Interviewer: What kind of surface does this nanobody cover on its target, an antibiotic biosynthesis monooxygenase from Aquisalinus?

Designer: A mostly helical one, where acidic side chains surround a few hydrophobic ones. Every structure and outcome here is computed, with nothing measured in a lab.

Interviewer: Here are the sequences, numbered straight along each chain rather than by an antibody scheme.

Target: MSFAVLYQWKVDPDRIADFRLAWRELTKGFIEECGGMGSRLHHTKDGWWAAYARWPDEESRDKARLSEAYVDASTVMKEVVLERRPEITMIITDDLLTQTHHGVE

Starting nanobody: DVQLQESGGGLVQAGGSLRLSCAASGSISDDYILGWWRQAPGKEREFVARISSSGGISLADSVKGRFTISIDSAENTLALQMNRLKPEDTAVYYCFALLDRRYWGQGTQVTVSS

Modelled complex:
């Protein structure tokens, strides 16, 4: 079964661009080097930022958090995030999401 | 496409100064993170400094107070002013840009003699 995590951040409104750049770099690195299965970043109606991230299992996600290869991007995240909510860890039990086809849109 | 080219490296005595420059060819987006990384022989590449389009600046602890990062908007170049250089600053210095993707320069050698 796939493992998922929901992250939620309140970001300095003057540094949203830095946050998004760093988030994208971290996420690409997790996919390319740590077995990450992708993530989606959202701006919520209550003014927070949320990411839904998929991993093969919790062990893979925990190893990725310890990686020093992404220290630059993670330090940018720490600089620009004002608050964060506790992570929500989840097991995917049923998956009916449709896929986005790049060449059709 | 963006290409990055470093310049300004060389040999300098300990306590001396150097100024590195990085010129970008091509269009740079309005949102960016630009920076410098370095790699000493036999070691992993390490972060030195970065500056963002939002005005955020960060430096590695080992260079704080000695190095300054800036952008010369008139010449569209990234600069690293390195003062009070030490032999442990000896490395190849790489310009780095995060735009639509990651871009790296080819590197410039800095050698600090004791």
């Amino acid at each position: 079964m796939s493992f998922a995590v929901l992250y939620q951040w309140k970001v300095d409104p003057d540094r949203i661009a830095d946050f998004r750049l760093a988030w994208r770099e971290l996420t690409k690195g997790f996919i390319e080097e740590c077995g990450g299965m992708g993530s989606r970043l959202h701006h919520t109606k209550d003014g927070w930022w949320a990411a839904y991230a998929r991993w093969p299992d919790e062990e893979s996600r925990d190893k990725a958090r310890l990686s020093e290869a992404y220290v630059d991007a993670s330090t940018v995240m720490k600089e620009v995030v004002l608050e964060r909510r506790p992570e929500i860890t989840m097991i995917i039990t049923d998956d009916l999401l449709t896929q986005t086809h790049h060449g059709v849109e | 496409d963006v290409q990055l080219q470093e310049s300004g490296g060389g040999l300098v005595q300990a306590g001396g100064s150097l100024r590195l420059s990085c010129a970008a060819s091509g269009s740079i987006s309005d949102d960016y993170i630009l920076g410098w990384w370095r790699q000493a022989p036999g070691k992993e590449r390490e972060f030195v400094a970065r500056i963002s389009s939002s005005g955020g600046i960060s430096l590695a602890d080992s260079v704080k107070g000695r190095f300054t990062i800036s952008i010369d908007s008139a010449e569209n170049t990234l600069a690293l002013q390195m003062n009070r250089l030490k032999p442990e600053d000896t490395a190849v210095y790489y310009c780095f840009a995060l735009l639509d993707r990651r871009y790296w320069g080819q590197g410039t050698q800095v050698t600090v003699s004791s």

How do they meet?

Designer: Along one helical stretch, the binder's D31 and I33 rest on target A17 and L21, its S52 and S54 hydrogen-bond to D18, and its L98 and R102 reach E25. Along another, binder W37, F47 and R50 meet target D72, while R50 and S58 engage E79. This design is our first incumbent, the best so far, on which each trial builds.

Interviewer: What does G56M do to the binder?

Designer: Predicted binding is much weaker. G56, in CDR2, only grazes the target's loop residue R15, and with methionine there is no reliable placement of the binder. The lost contact explains little, though the loop may need glycine's small size or backbone freedom.

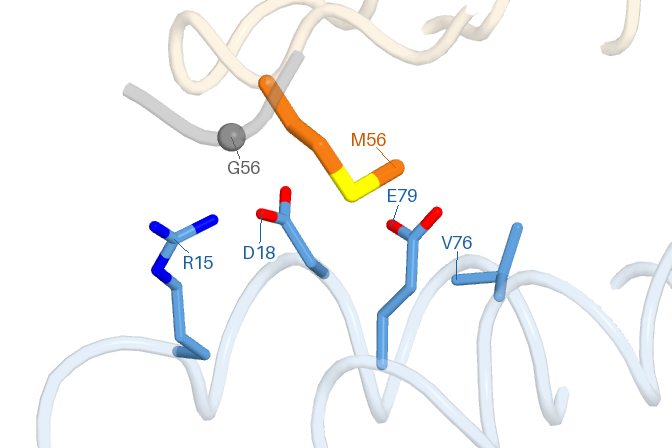
G56M near target R15, D18, V76 and E79, with the old side chain gray, the new one orange and target residues blue. Each close-up shows one of several predicted models, with close polar atoms joined by dashes; a bond that most other predictions lack is treated as absent in the text.

Interviewer: And R102L, in CDR3?

Designer: The modelled interaction gets far weaker. Binder R102 lies against target E25 and forms a salt bridge with it, while the leucine variant finds no dependable pose. Plausibly, a purely greasy side chain makes a poor neighbour for that carboxylate.

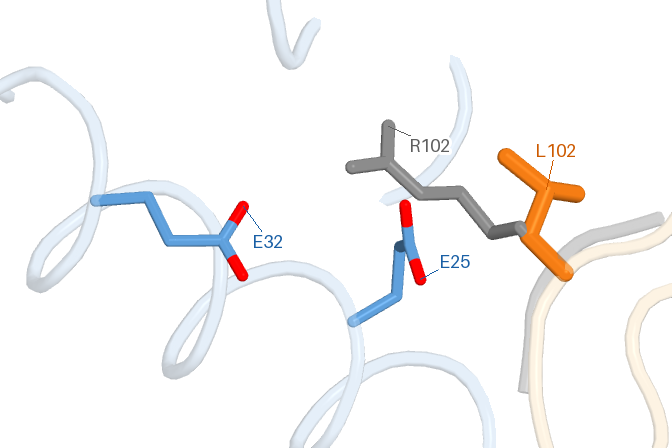
R102L laid onto the incumbent's pose, with target E25 and E32.

Interviewer: What about D31Y together with D100N?

Designer: Predicted affinity falls sharply. The binder's D31, in CDR1, sits on target A17, and its D100, in CDR3, brushes K28. The variant cannot be placed with confidence. Tyrosine adds bulk and both mutations remove a negative charge, but their effects can't be separated.

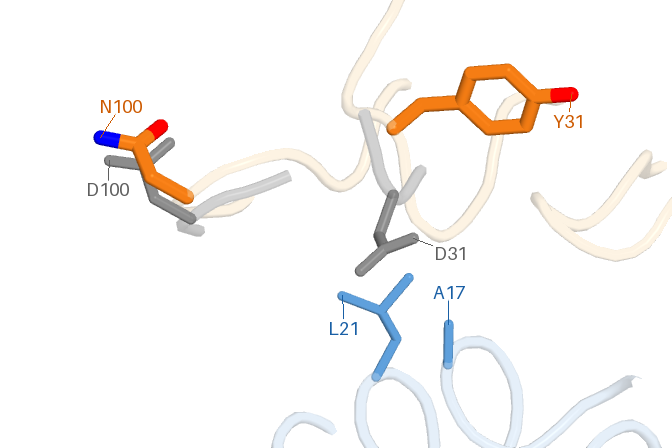
D31Y and D100N overlaid on the incumbent's pose, with target A17 and L21.

Interviewer: Next, R50N with G56N?

Designer: The pair is predicted to weaken binding greatly. Binder R50, in CDR2, lies on target D72 and V76, makes salt bridges with D72 and E79, and hydrogen-bonds to T75. No convincing complex remains. Short, neutral asparagine is unlikely to span those acids, but the glycine is replaced too, so either mutation could be responsible.

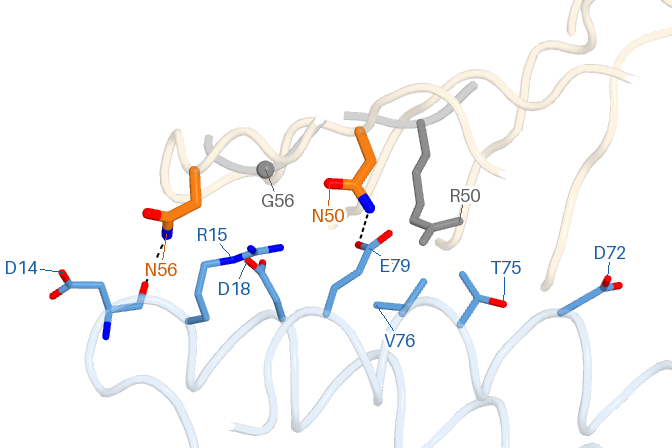
R50N and G56N, with target residues including R15, D72, T75, V76 and E79.

Interviewer: How does S53R fare with G56D?

Designer: Predicted binding is far weaker. These CDR2 residues make only glancing contact, S53 with target D18 and G56 with R15. Each new charge looks complementary to its neighbour, yet the binder's position becomes uncertain. The contacts don't explain it, though again the glycine is gone.

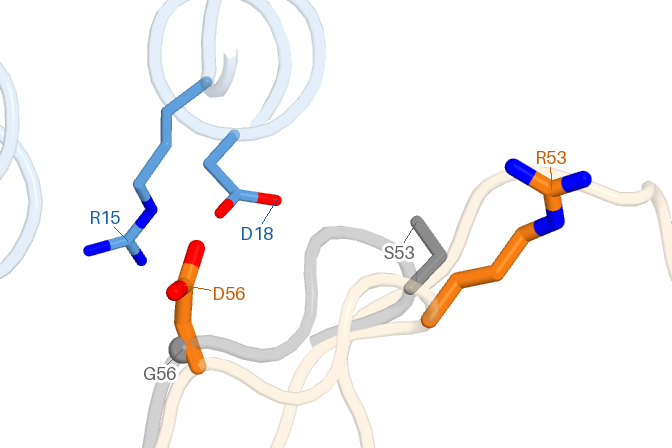
S53R and G56D laid onto the incumbent's pose, with target R15 and D18.

Interviewer: S58F on its own?

Designer: The modelled interaction weakens substantially. The serine, in CDR2, hydrogen-bonds to target E79, and with phenylalanine no trustworthy pose emerges. I infer that a small hydroxyl suits the space beside that acid better than a large nonpolar ring.

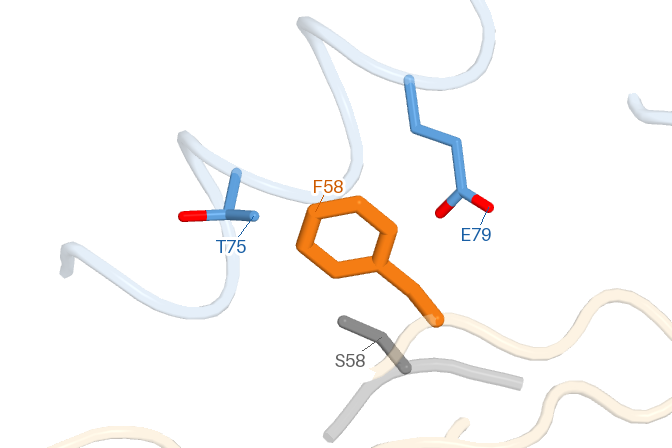
S58F beside target T75 and E79.

Interviewer: What happens with R102S?

Designer: Predicted affinity rises, making this the incumbent. The salt bridge to target E25 gives way to a hydrogen bond from serine. Elsewhere, binder W37 gains contact with target V71, and F96 with D72. So the positive charge is dispensable. Since leucine fares so differently, a small polar residue may let the binder settle closer while still offering the acid a partner.

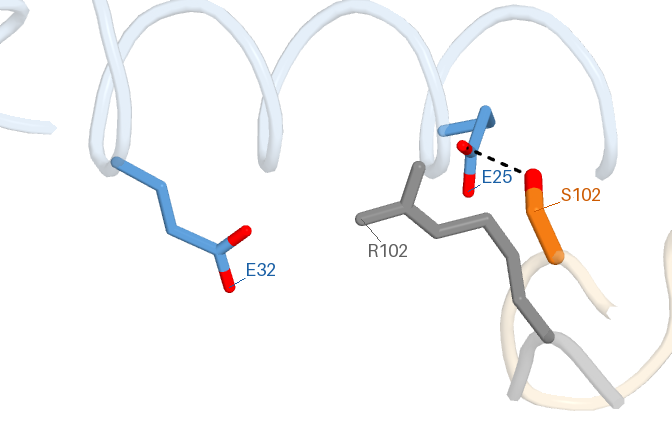
R102S, with target E25 and E32.

Interviewer: On that design, Y32V with S52F?

Designer: They are predicted to strengthen binding, and both carry forward. In CDR1, Y32 skims target D18 and L21, and valine skims only L21. In CDR2, serine's hydrogen bond to D18 is exchanged for a ring lying against D18, L21, V76 and E79, across both helical stretches.

The pose shifts as well. Binder D31 gains a salt bridge to target R24, though it also nears the like-charged E25. Binder I33 gains A22 and loses D18, and W37 leaves V71 and D72. Covering hydrophobic L21 and V76 with the ring is a likely benefit, but neither mutation is tested alone.

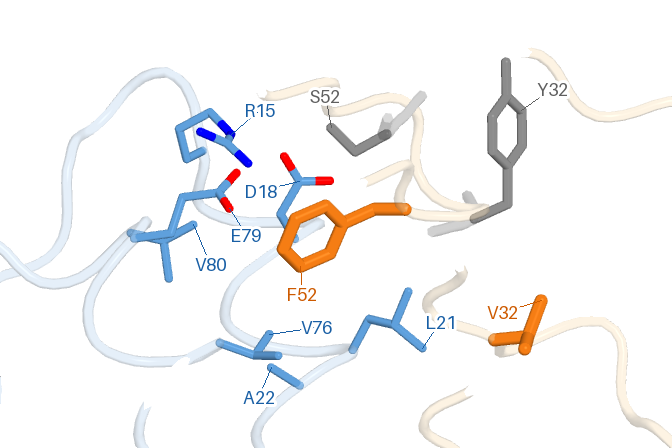
Y32V and S52F, with target residues including D18, L21, V76 and E79.

Interviewer: Then V32T with S54N?

Designer: Predicted binding drops steeply. Binder V32 hardly contacts target L21, whereas S54, in CDR2, rests on A17 and hydrogen-bonds to D18. The variant has no settled pose. Asparagine may be too long to keep that bond, although threonine could also disturb CDR1.

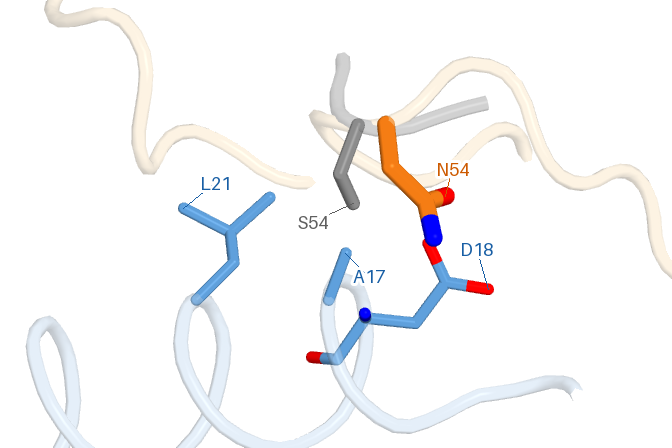
S54N superimposed on the incumbent's pose, with target A17, D18 and L21.

Interviewer: What comes of D31T with L99F?

Designer: A large fall in predicted affinity. Binder D31 now lies on target L21 and pairs with R24, while L99, in CDR3, just brushes E25. The new complex is too uncertain to read. Threonine would remove the repulsion from E25 but also the salt bridge, and the larger phenylalanine may add a problem of its own.

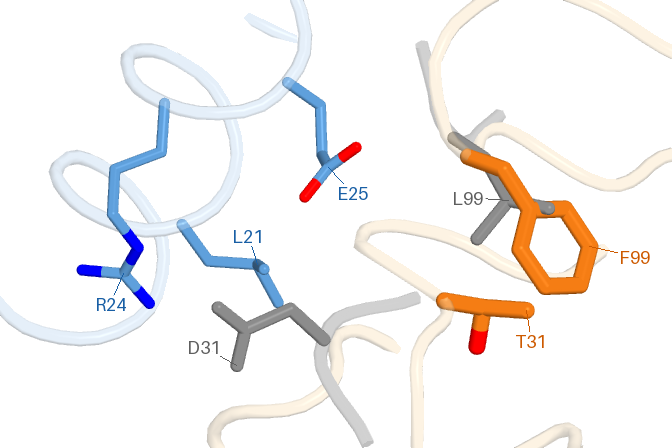
D31T and L99F laid onto the incumbent's pose, with target L21, R24 and E25.

Interviewer: And D31W with I33F, both in CDR1?

Designer: The modelled interaction becomes much weaker. Binder I33 fits against target L21, A22 and V76, and D31 holds the salt bridge to R24. With both replaced, no reliable arrangement appears. Two large rings might crowd a patch that is already filled, and tryptophan cannot supply the charge.

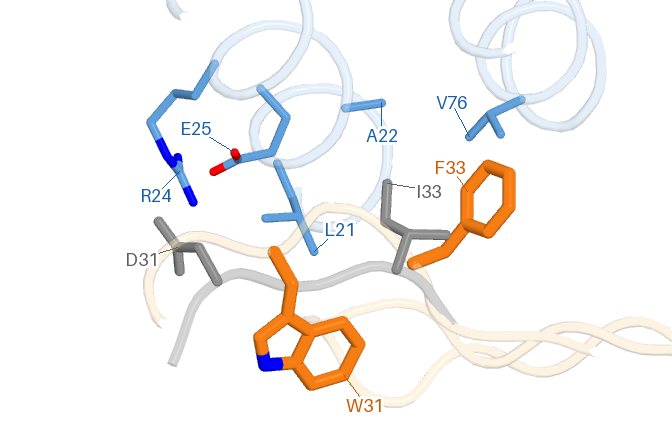
D31W and I33F overlaid on the incumbent's pose, with target L21, A22, R24, E25 and V76.

Interviewer: Suppose I33F comes with D100E instead?

Designer: That is predicted to weaken binding severely. Binder D100 hydrogen-bonds to target E25 through backbone, but its charge lies near the target's acidic E32 and E33. Glutamate keeps that charge, and phenylalanine again replaces the isoleucine on the hydrophobic patch. The binder can't be confidently positioned. I33F is a suspect, being common to both trials, but it is never isolated.

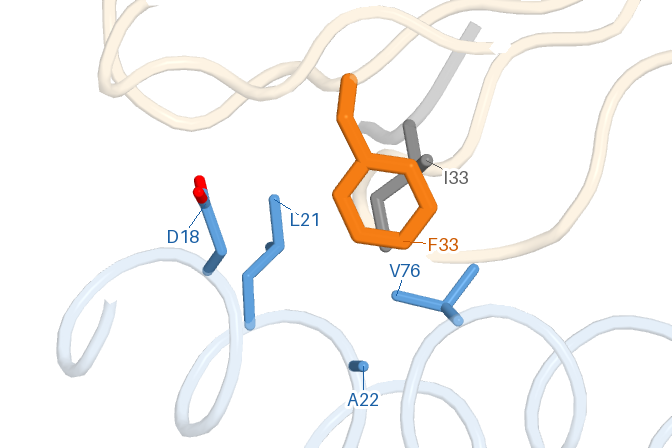
I33F, with target D18, L21, A22 and V76.

Interviewer: How about S54R with R101T?

Designer: Predicted affinity is far lower. The binder gives up S54, with its fit against target A17 and bond to D18, and R101, in CDR3, which lightly touches target E33. No credible pose results. Arginine may be too large for the serine's place, and losing R101 takes a positive charge away from an acidic area.

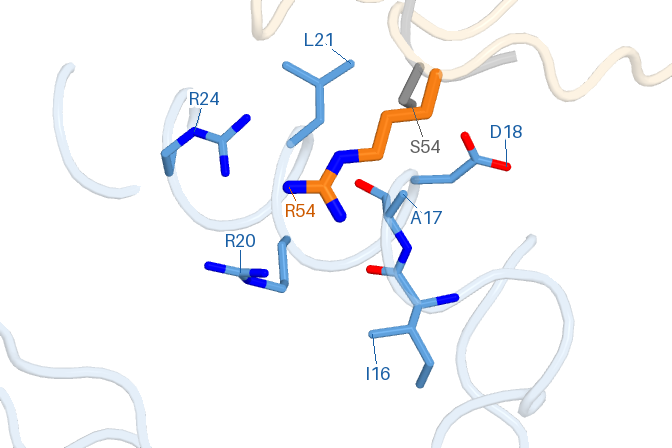
S54R laid onto the incumbent's pose, with target residues including A17, D18, R20 and L21.

Interviewer: R50G with F52L?

Designer: Binding is predicted to be much weaker. In the incumbent, R50 lies on target V76 and forms a salt bridge with E79, while F52 covers D18, L21, V76 and E79. The variant's placement is unresolved. Shrinking both probably strips CDR2 of much of its grip, in unknown shares.

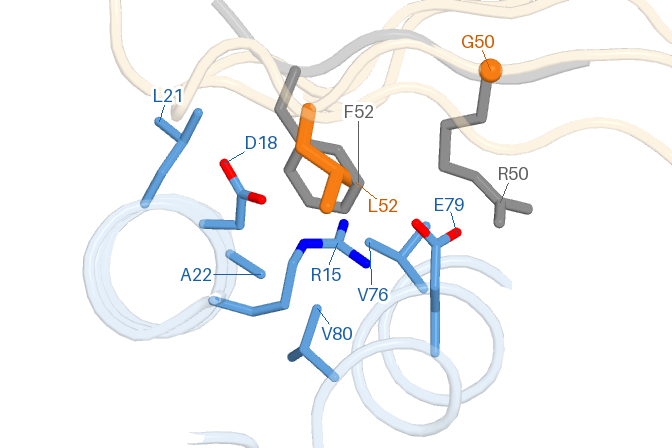
R50G and F52L superimposed on the incumbent's pose, with target residues including D18, L21, V76 and E79.

Interviewer: What does S58E do?

Designer: It greatly weakens the modelled interaction. Binder S58 makes only faint contact with target E79 in this pose, and glutamate leaves no dependable complex. Repulsion between the acids is plausible. Taken with S58F, the result also suggests there is little room here.

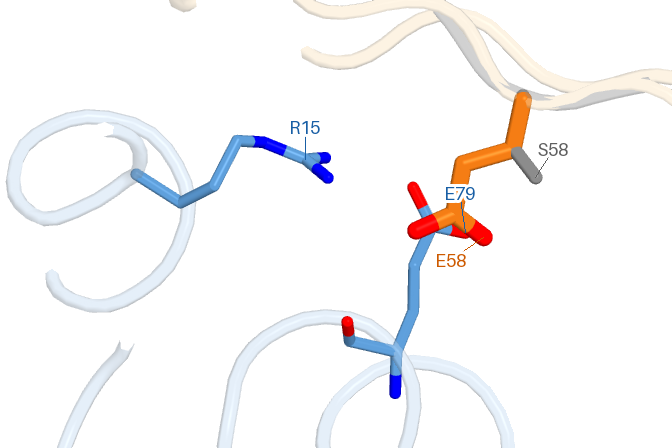
S58E laid onto the incumbent's pose, with target R15 and E79.

Interviewer: And F52Y with D100G?

Designer: Predicted binding is stronger, so both join the incumbent. Tyrosine keeps the ring's contacts with target D18, L21, V76 and E79, and adds hydrogen bonds to E79 and the backbone of V76. Glycine keeps the backbone bond to E25, adds a backbone-to-backbone bond with target G29, and removes the charge near E32 and E33. Binder L98 also gains contact with E25. Both mutations look helpful, but the credit can't be divided.

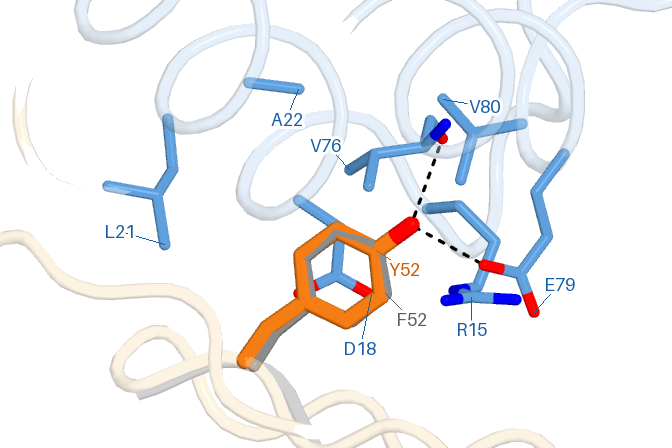
F52Y, with target residues including D18, L21, V76 and E79.

Interviewer: Which design comes out best overall?

Designer: That one, carrying Y32V, S52Y, D100G and R102S relative to the start. Its predicted binding is far stronger than the original's, though the modelled interface is only moderately certain.

Final nanobody: DVQLQESGGGLVQAGGSLRLSCAASGSISDDVILGWWRQAPGKEREFVARIYSSGGISLADSVKGRFTISIDSAENTLALQMNRLKPEDTAVYYCFALLGRSYWGQGTQVTVSS

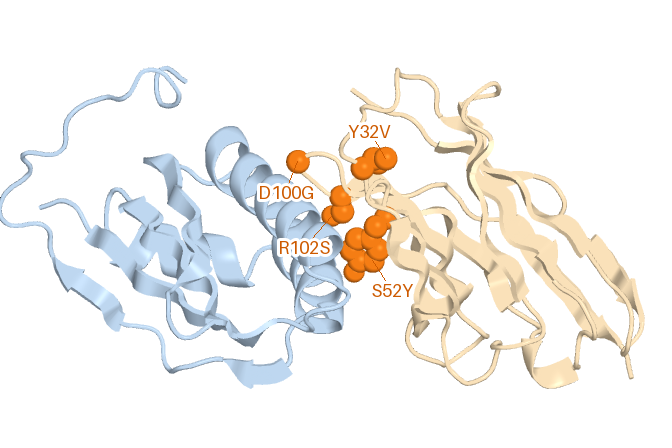
The whole final complex, with the target pale blue, the binder pale orange and side chains that differ from the start as orange spheres.

Interviewer: So what does this target want from a binder?

Designer: The predictions favor hydrophobic cover for its L21 and V76, with polar partners for the surrounding charges. In the centre, that means an aromatic ring at binder position 52, with tyrosine's hydroxyl able to reach target E79, supported by aliphatic I33 and L98 and aromatic F96. Around it, binder R50 pairs with target E79, framework R45 with D72, and D31 with R24.

Small residues are favored at the edges: the binder's S54 and G56 by target D18, S58 by E79, G100 against the helix at E25 and G29, and S102, which ends up bonded to D72.

The predictions argue most directly against methionine at binder position 56, a ring or an acid at 58, and leucine at 102. From paired mutations, and so less certainly, they also discourage enlarging 33 or 54, removing the charges at 31 or 50, and keeping an acid at 100.